# Nanobody substitutions against a DUF4178 domain

The nanobody covered a surface made mostly of β-strands on its target, a DUF4178 domain-containing protein from Flavobacteriaceae. Acidic side chains, arginines and exposed aromatic rings shared this face. All structures and binding effects described here came from computed models of the complex, and none was measured.

Target sequence, possibly one domain of the protein: MNQKDVISILGKPDRKYLEEDTDDNELVLEWKSLMLRLTFYRDENNRFGYLRTRNKNFSFESKAIINQPIEIVKKEVFKNAEYWEIDEYNFMRVYFNEENWIALNCEYDLVLEIEMGVPFRNDSDYNWPK

Starting nanobody (VHH): EVQLVESGGGLVQPGGSLTLSCAASGFTGSEYYDAWYRQAPGKKRELVAGIEDDGYAGYDDSVKGRFTISRDNAKNSVYLQMNSLRAEDTAVYYCARKPGHISMRNSDVWGQGTLVTVSS

Predicted starting complex, target first:
């Protein structure tokens, strides 16, 4: 999956920038109206890395994630992700499953943002926010 | 190398206002999680306000409605607007930055602090 594939699905991003504090030379595409960011790894032939979104209309396997209780999301959406590292920073609690690259950033018990590695080879795997 | 420098502290009367600034330098990324902490004499350092990489802000209950955190990426600066100040807000205020993604466990970078004294 590359940038051209994503742009054909989502349209032109509002913003494109480099995140250079990492060794991966990450390239970020942002759609502000969709509250969506996609990250590509430049040093891995610009392959798609992961998505980040706060959009409540985002779903994975037809299941909502944003503004849902964390325990429901872990149990119902990511039931195959058994081990979650938990860290706290600022006013947030982050649940991270490294094996599957899933991060759920929560305030109190509600999911506010997801980071997720996503394959683009099958468009029916998830529903992009509108 | 990377550095955070706070400014804007001072002596102010109860009910007054101050704006704290945190100037960042040496950072090469675009995404940061920034926060203001404070430490009163004899107390532990406590989180006052935080701002996510996309601008989502959170506040300690004791300052909600009175304090506002903001970030100006063009000026590489983070601000804390403090209104309706109270004696219990007296503390050294510290700026902190965590570079990288929300799931990252990178070490925070800390400023050296700026003193705020609220006294009649």
């Amino acid at each position: 999956m590359n940038q051209k594939d994503v742009i054909s699905i989502l349209g032109k991003p509002d913003r494109k920038y480099l995140e250079e504090d990492t060794d991966d030379n990450e390239l970020v595409l942002e759609w502000k109206s969709l509250m969506l960011r996609l990250t590509f790894y430049r040093d891995e032939n610009n392959r798609f890395g992961y998505l980040r979104t706060r959009n409540k209309n985002f779903s994975f396997e037809s299941k909502a994630i944003i503004n849902q209780p964390i325990e429901i999301v872990k149990k119902e959406v990511f039931k195959n992700a058994e081990y979650w590292e938990i860290d706290e920073y600022n006013f947030m609690r982050v649940y991270f499953n490294e094996e599957n690259w899933i991060a759920l950033n929560c305030e109190y018990d509600l999911v506010l943002e997801i980071e997720m590695g996503v394959p683009f080879r099958n468009d029916s795997d998830y529903n992009w926010p509108k | 190398e990377v550095q955070l420098v706070e400014s804007g502290g001072g002596l102010v009367q109860p009910g007054g206002s101050l704006t704290l600034s945190c100037a960042a330098s040496g950072f090469t990324g675009s995404e940061y999680y920034d926060a203001w902490y404070r430490q009163a004499p004899g107390k532990k350092r406590e989180l006052v306000a935080g701002i996510e990489d996309d601008g989502y802000a959170g506040y300690d209950d004791s300052v909600k409605g009175r304090f506002t955190i903001s970030r100006d990426n063009a000026k590489n600066s983070v601000y804390l607007q403090m209104n309706s100040l109270r004696a219990e807000d007296t503390a050294v205020y510290y700026c902190a930055r965590k570079p990288g993604h929300i799931s990252m466990r990178n070490s925070d970078v800390w400023g050296q602090g700026t003193l705020v004294t609220v006294s009649s």

Residues are numbered sequentially along each chain, without an antibody numbering scheme. At the start, the binder's CDR1 loop lay along target Tyr17 to Asp21, CDR2 faced target Arg37, Arg52 and Arg54, and CDR3 reached target Tyr50, Glu85, Val94 and Glu115. The binder's framework rested against target Asn90 and Phe91. Each step made one substitution in the current lead, initially this starting design, and was compared with that lead.

## The Tyr89–Phe91 patch of the target and binder CDR1

Step 1 made G58W in CDR2, where Gly58 only grazed target Phe91. Predicted binding was reduced. The variant could not be placed reliably on the target, so its contacts were unknown. An indole may have needed more room than this site offered.

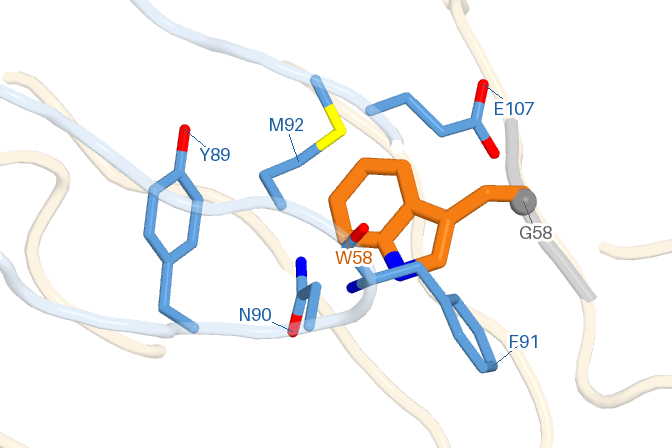
G58W overlaid on the earlier design's pose, with the old residue in gray, the new side chain in orange and target Tyr89, Asn90, Phe91, Met92 and Glu107 in blue. These views use one predicted model apiece and draw its polar contacts as dashes; the text goes by what most predictions agree on, which may be fewer bonds.

Step 2 introduced F27H in CDR1, at a phenylalanine in marginal contact with target Asp21. The substitution greatly reduced predicted binding and left no dependable model of the complex. So faint a contact did not explain the loss. In nanobodies this phenylalanine often packs inward to support CDR1, and a smaller, more polar ring may have done that poorly.

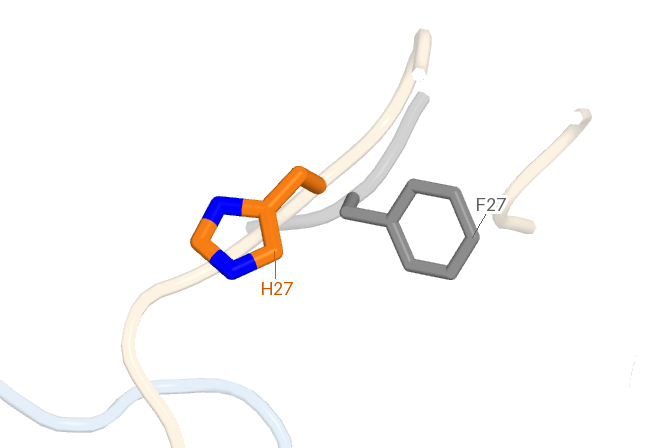
F27H overlaid on the earlier design's pose, with no target residue near enough to be drawn.

In step 3, Y33W replaced a CDR1 tyrosine that lay against target Tyr89. Predicted binding improved, and the variant became the current lead. Trp33 kept the same partner, while binder Leu47 gained contacts with target Tyr89 and Met92. Elsewhere, binder Ser103 left target Phe96, and binder Glu52 approached the like-charged target Glu113. The larger ring may have helped seat the framework on the hydrophobic patch.

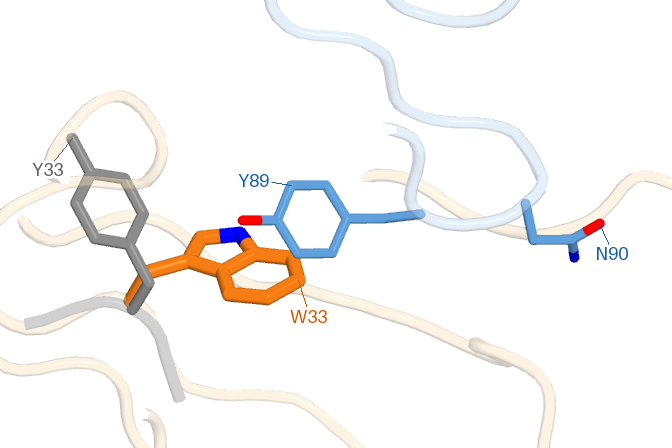
Y33W beside target Tyr89 and Asn90.

Step 4 tested S30H in CDR1, where Ser30 hydrogen-bonded to target Glu19 through both backbone and side chain. This improved predicted binding, and His30 was carried forward with Trp33 in the current lead. The histidine kept the backbone bond, rested on target Tyr17 and hydrogen-bonded to the backbone of target Leu18. Farther away, binder Tyr59 and Lys64 took over from Tyr56 as partners of target Glu107, while binder Trp33 and Lys98 lost contacts with target Tyr89.

A ring able both to pack and to hydrogen-bond plausibly suited this target strand. Serine had made the same local contacts in the starting model, however, so these explained the gain only in part.

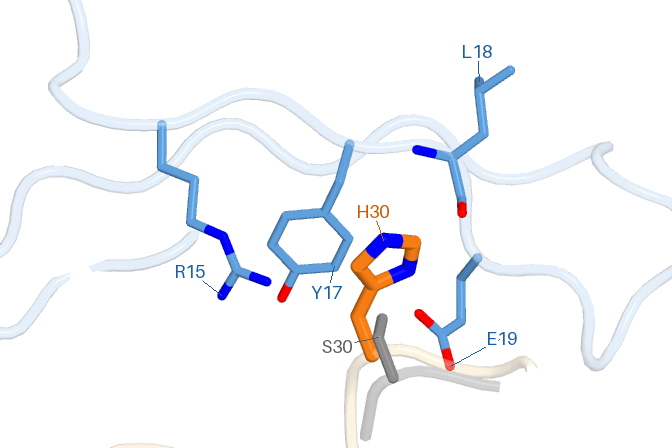
S30H alongside target Arg15, Tyr17, Leu18 and Glu19.

## CDR3 on the target's strands

Step 5 placed S103I in CDR3, replacing a serine that hydrogen-bonded to target Glu115. The result was reduced predicted binding. Ile103 touched target Phe96, Trp101, Ala103 and Glu115, but the hydrogen bond was gone, and neighboring binder Ile102 shifted from target Tyr89 toward Ala103 and Glu115. Covering a carboxylate with hydrocarbon while removing one of its polar partners probably cost more than the added packing returned.

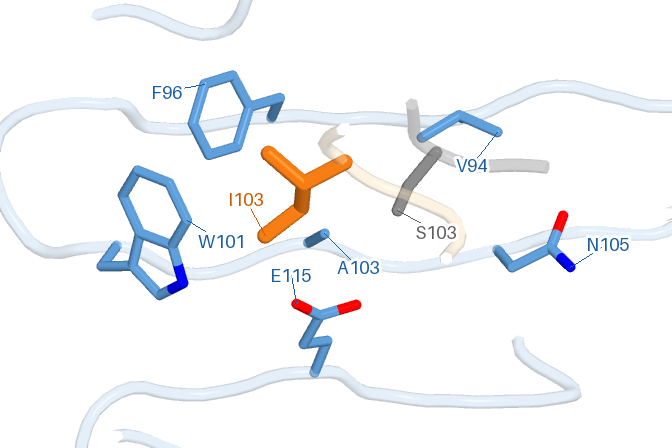
S103I among target Val94, Phe96, Trp101, Ala103, Asn105 and Glu115.

Binder Ile102 nestled among target Tyr89, Met92, Val94 and Asn105, and step 6 exchanged it for its isomer through I102L. Predicted binding was essentially unchanged, so the current lead kept isoleucine. Leu102 retained only target Tyr89 and Val94, while binder Lys98 and Arg105 added packing against target Tyr89 and Asp87, respectively. This largely nonpolar patch seemed to accept either branching pattern.

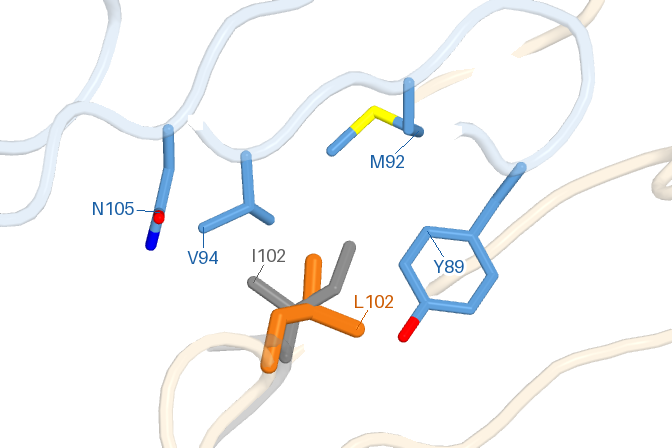
I102L with target Tyr89, Met92, Val94 and Asn105.

Step 7 made H101W in CDR3. His101 hydrogen-bonded to target Tyr50 and Glu115 and lay against target Tyr50 and Arg52. With tryptophan, predicted binding was reduced. The new ring bonded to and pressed against target Glu115 but engaged neither of the other partners. The compact imidazole, with two ring nitrogens, could probably link polar groups in a way that an indole could not.

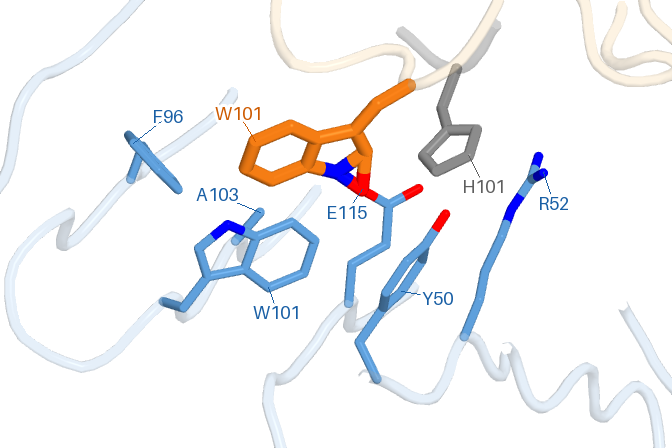
H101W near target Tyr50, Arg52, Phe96 and Glu115.

## Around target Arg37 and Arg52

Step 8 applied E31W in CDR1. Glu31 formed a salt bridge with target Arg37 and made packing contacts and hydrogen bonds with target Tyr17 and Glu19, despite sharing the latter's charge. Predicted binding was reduced. Trp31 still bonded to target Tyr17 and touched target Glu19 and Val28, but the salt bridge and the backbone bond to Glu19 disappeared. Binder Glu52 also lost its bridge to target Arg52. These polar links apparently outweighed any relief from separating two acids.

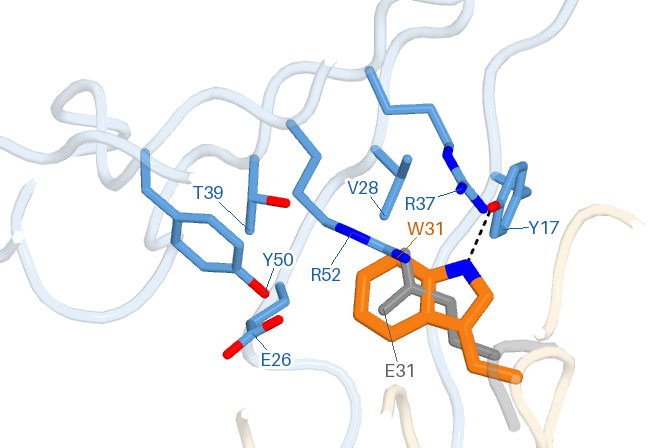
E31W with target Tyr17, Val28, Arg37 and Arg52 among its neighbors.

In CDR2, Asp53 also paired with target Arg37, and step 9 changed it by D53Q. The exchange reduced predicted binding. Gln53 found no consistent partner, and the bridge from binder Glu52 to target Arg52 was lost as well. A longer, neutral amide was probably a poorer match for the clustered arginines than a short carboxylate.

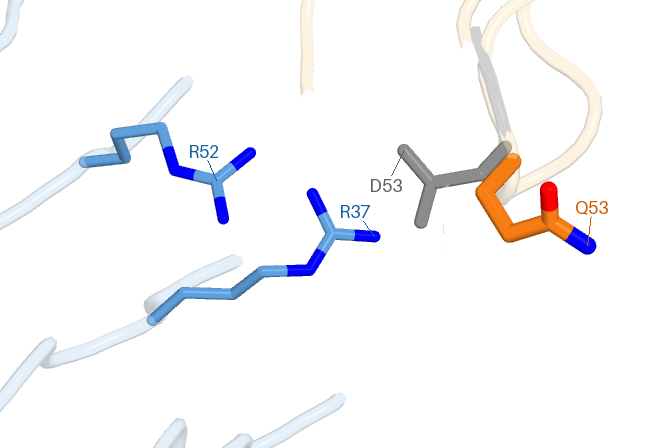
D53Q facing target Arg37 and Arg52.

Step 10 tried H101E at the CDR3 histidine that linked target Tyr50 and Glu115 and leaned on target Arg52. Predicted binding was sharply reduced, and no trustworthy arrangement of the complex emerged. Although an arginine was nearby, glutamate would have put a negative charge beside target Glu115 and could not readily donate a hydrogen bond. Together with the tryptophan result, this suggested that both the shape and the bonding pattern of histidine mattered.

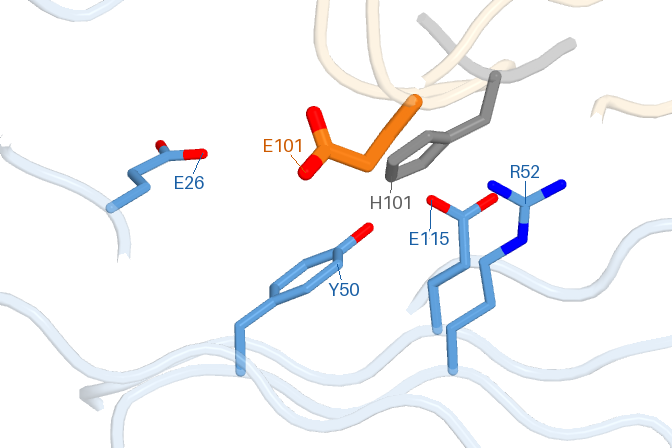
H101E with target Glu26, Tyr50, Arg52 and Glu115.

## The target's acidic patches

Step 11 introduced R105Y in CDR3, where Arg105 lay along target Glu85 and formed salt bridges with both Glu85 and Asp87. A reduction in predicted binding followed. Tyr105 made no lasting contact with the target, and binder His101 lost its packing against target Tyr50. A neutral ring presumably could not replace a flexible, positive side chain between two acids.

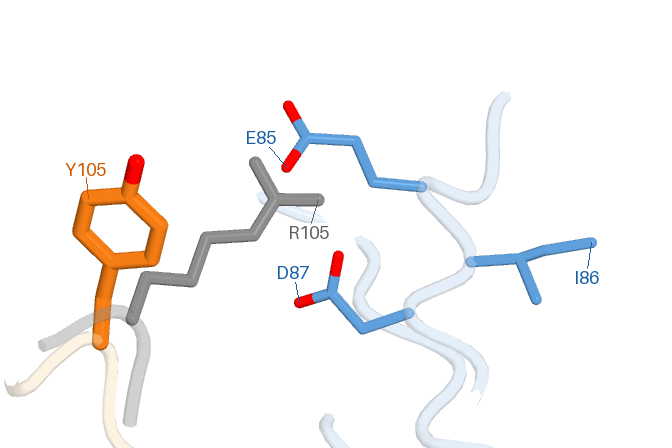
R105Y opposite target Glu85, Ile86 and Asp87.

Gly29 in CDR1 only brushed target Glu19 before step 12 made G29R. Predicted binding stayed about the same, and the substitution was not kept. Arg29 lay against target Glu19 and formed salt bridges with target Asp21 and Glu26. Among other shifts, binder His101 traded its hydrogen bond to target Tyr50 for one to target Arg52. The new charge pairs may have only repaid the cost of ordering and partly desolvating a long side chain.

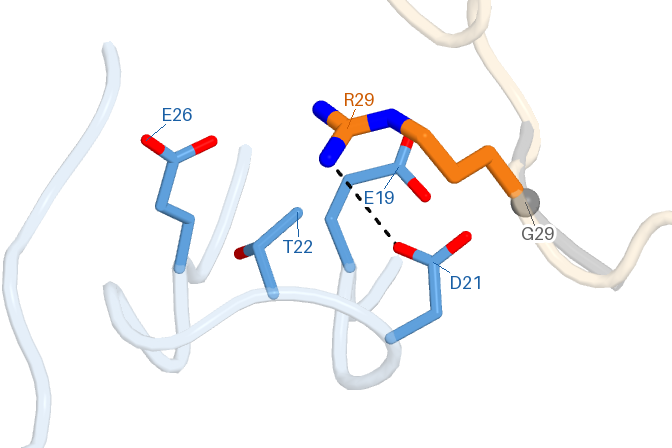
G29R near target Glu19, Asp21, Thr22 and Glu26.

## Contacts made by CDR2 and CDR3

Step 13 tested Y56D, at a CDR2 tyrosine resting on target Arg54 and Leu112. Predicted binding was greatly reduced, and the variant's placement was too uncertain to assign contacts. Aspartate could in principle pair with the arginine, but it lacks the reach and broad surface of a ring. Lost packing, perhaps with repulsion from nearby target Glu107, was a likely cause.

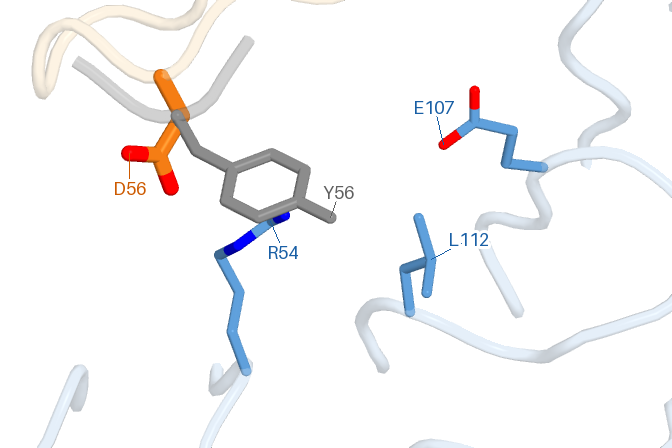
Y56D with target Arg54, Glu107 and Leu112.

In step 14, R105E reversed the charge of the CDR3 arginine paired with target Glu85 and Asp87. This reduced predicted binding. Both salt bridges vanished, leaving Glu105 close to the negative charge of target Asp87. Since tyrosine had also fallen short, the simplest reading was that this position benefited from a positive charge.

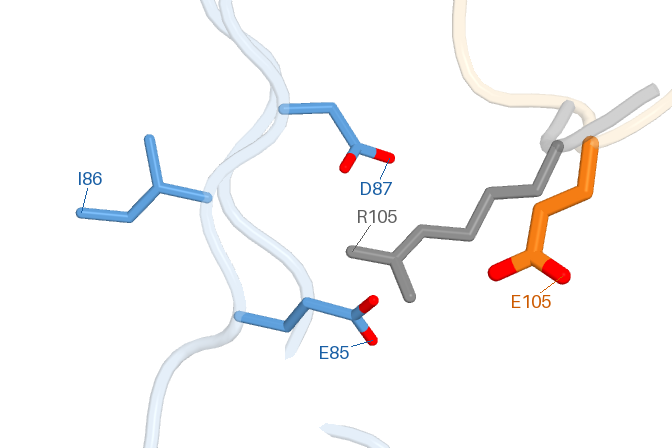
R105E beside target Glu85, Ile86 and Asp87.

Step 15 made D53W at the CDR2 aspartate bridged to target Arg37. The reduction in predicted binding was large. Trp53 lay against target Arg37 and Arg52 and hydrogen-bonded to target Glu113, but CDR1 was disturbed. Binder Glu31 lost its hold on target Tyr17 and its backbone bond to target Glu19, and gained a bridge to target Arg15. Glutamine had removed the same charge at less cost, so the extra penalty probably came from bulk shifting the interface.

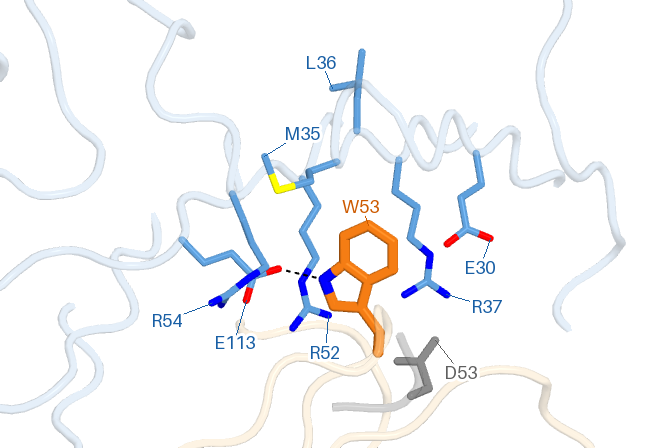
D53W among target residues including Arg37, Arg52, Arg54 and Glu113.

Step 16 placed G50D in CDR2, where Gly50 made only glancing contact with target Phe91. Predicted binding was strongly reduced. The models offered no reliable bound position, but a carboxylate here may have been crowded against target Phe91 and Met92, deprived of water and without a compensating charge.

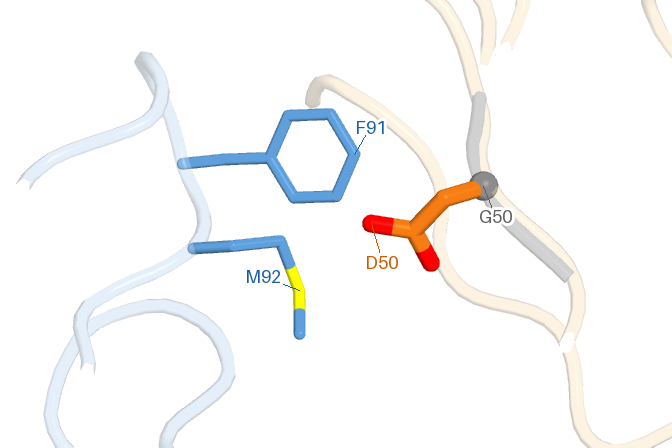
G50D overlaid on the earlier design's pose, next to target Phe91 and Met92.

## CDR1 along target Tyr17 to Glu19

Step 17 applied H30F. Binder His30 rested on target Tyr17, bonded to the backbone of target Leu18 and used its own backbone to bond to target Glu19. Phenylalanine reduced predicted binding. It preserved the Tyr17 and Glu19 contacts and also touched target Arg15, but could not make the Leu18 bond. Histidine thus ranked above both a small polar residue and a nonpolar ring, probably because it combined their useful features.

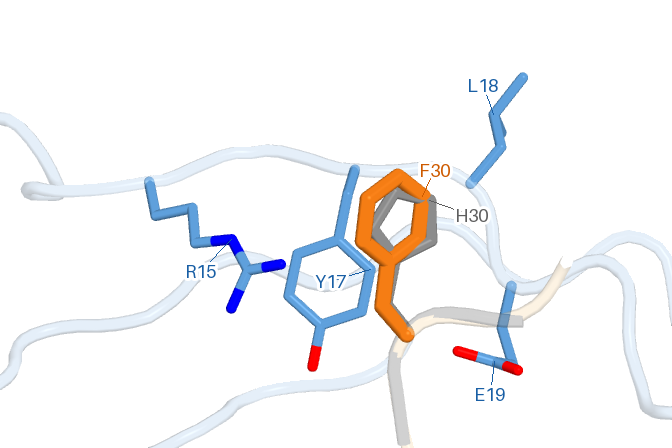
H30F alongside target Arg15, Tyr17, Leu18 and Glu19.

Step 18 introduced G29Y at the CDR1 glycine that skimmed target Glu19. Predicted binding was reduced by a wide margin. Tyr29 itself hardly engaged the target, and although some packing appeared elsewhere, binder Glu31 and Asp54 lost their salt bridges to target Arg37, as did binder Glu52 to target Arg52. Arginine had been tolerated here, so size alone was an unlikely explanation. A rigid ring may have been harder to accommodate without displacing the charged contacts.

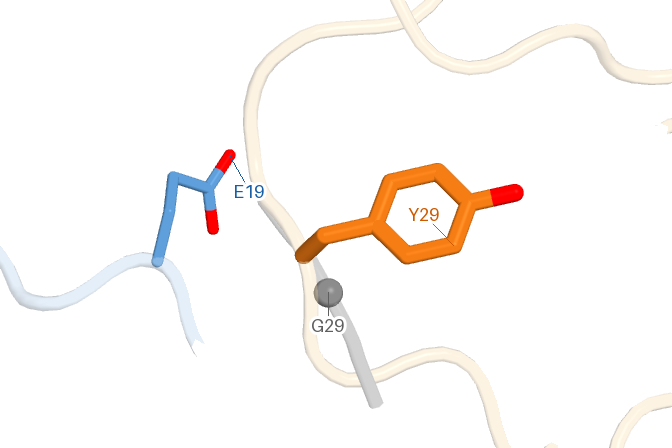
G29Y next to target Glu19.

## The interface as a whole

The best design carried Y33W and S30H. Its predicted binding was greatly improved over the start, and its interface was modelled with moderate confidence.

Final nanobody: EVQLVESGGGLVQPGGSLTLSCAASGFTGHEYWDAWYRQAPGKKRELVAGIEDDGYAGYDDSVKGRFTISRDNAKNSVYLQMNSLRAEDTAVYYCARKPGHISMRNSDVWGQGTLVTVSS

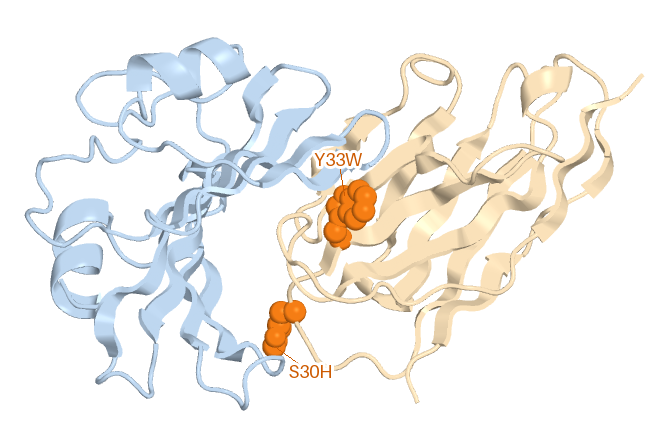
The whole final complex, with the target in pale blue, the binder in pale orange and the Y33W and S30H side chains as orange spheres.

The predictions favored a binder that matched the target's charges patch by patch. Acids at binder positions 31, 52, 53 and 54 met target Arg37, Arg52 and Arg54, although only 31 and 53 were tested directly. Binder Arg105 answered target Glu85 and Asp87. Histidine was preferred at binder position 30, against target Tyr17 and Leu18, and at 101, between target Tyr50 and Glu115, with the small hydroxyl-bearing Ser103 also serving that glutamate.

For packing, the models favored binder Tyr56 over target Arg54 and Leu112, and either isoleucine or leucine at binder position 102 against target Tyr89 and Val94. Binder Leu47, never varied, covered target Tyr89, Phe91 and Met92. Tryptophan was preferred to tyrosine at binder position 33, perhaps indirectly, since it had no steady target contact in the final model.

The predictions argued for keeping binder Phe27, Gly50 and Gly58, and for avoiding acids at binder positions 50, 56, 101 and 105 and large aromatic rings at 29, 31, 53, 58, 101 and 105. Extra packing did not improve predicted binding when the new side chain gave up a salt bridge or the ability to hydrogen-bond.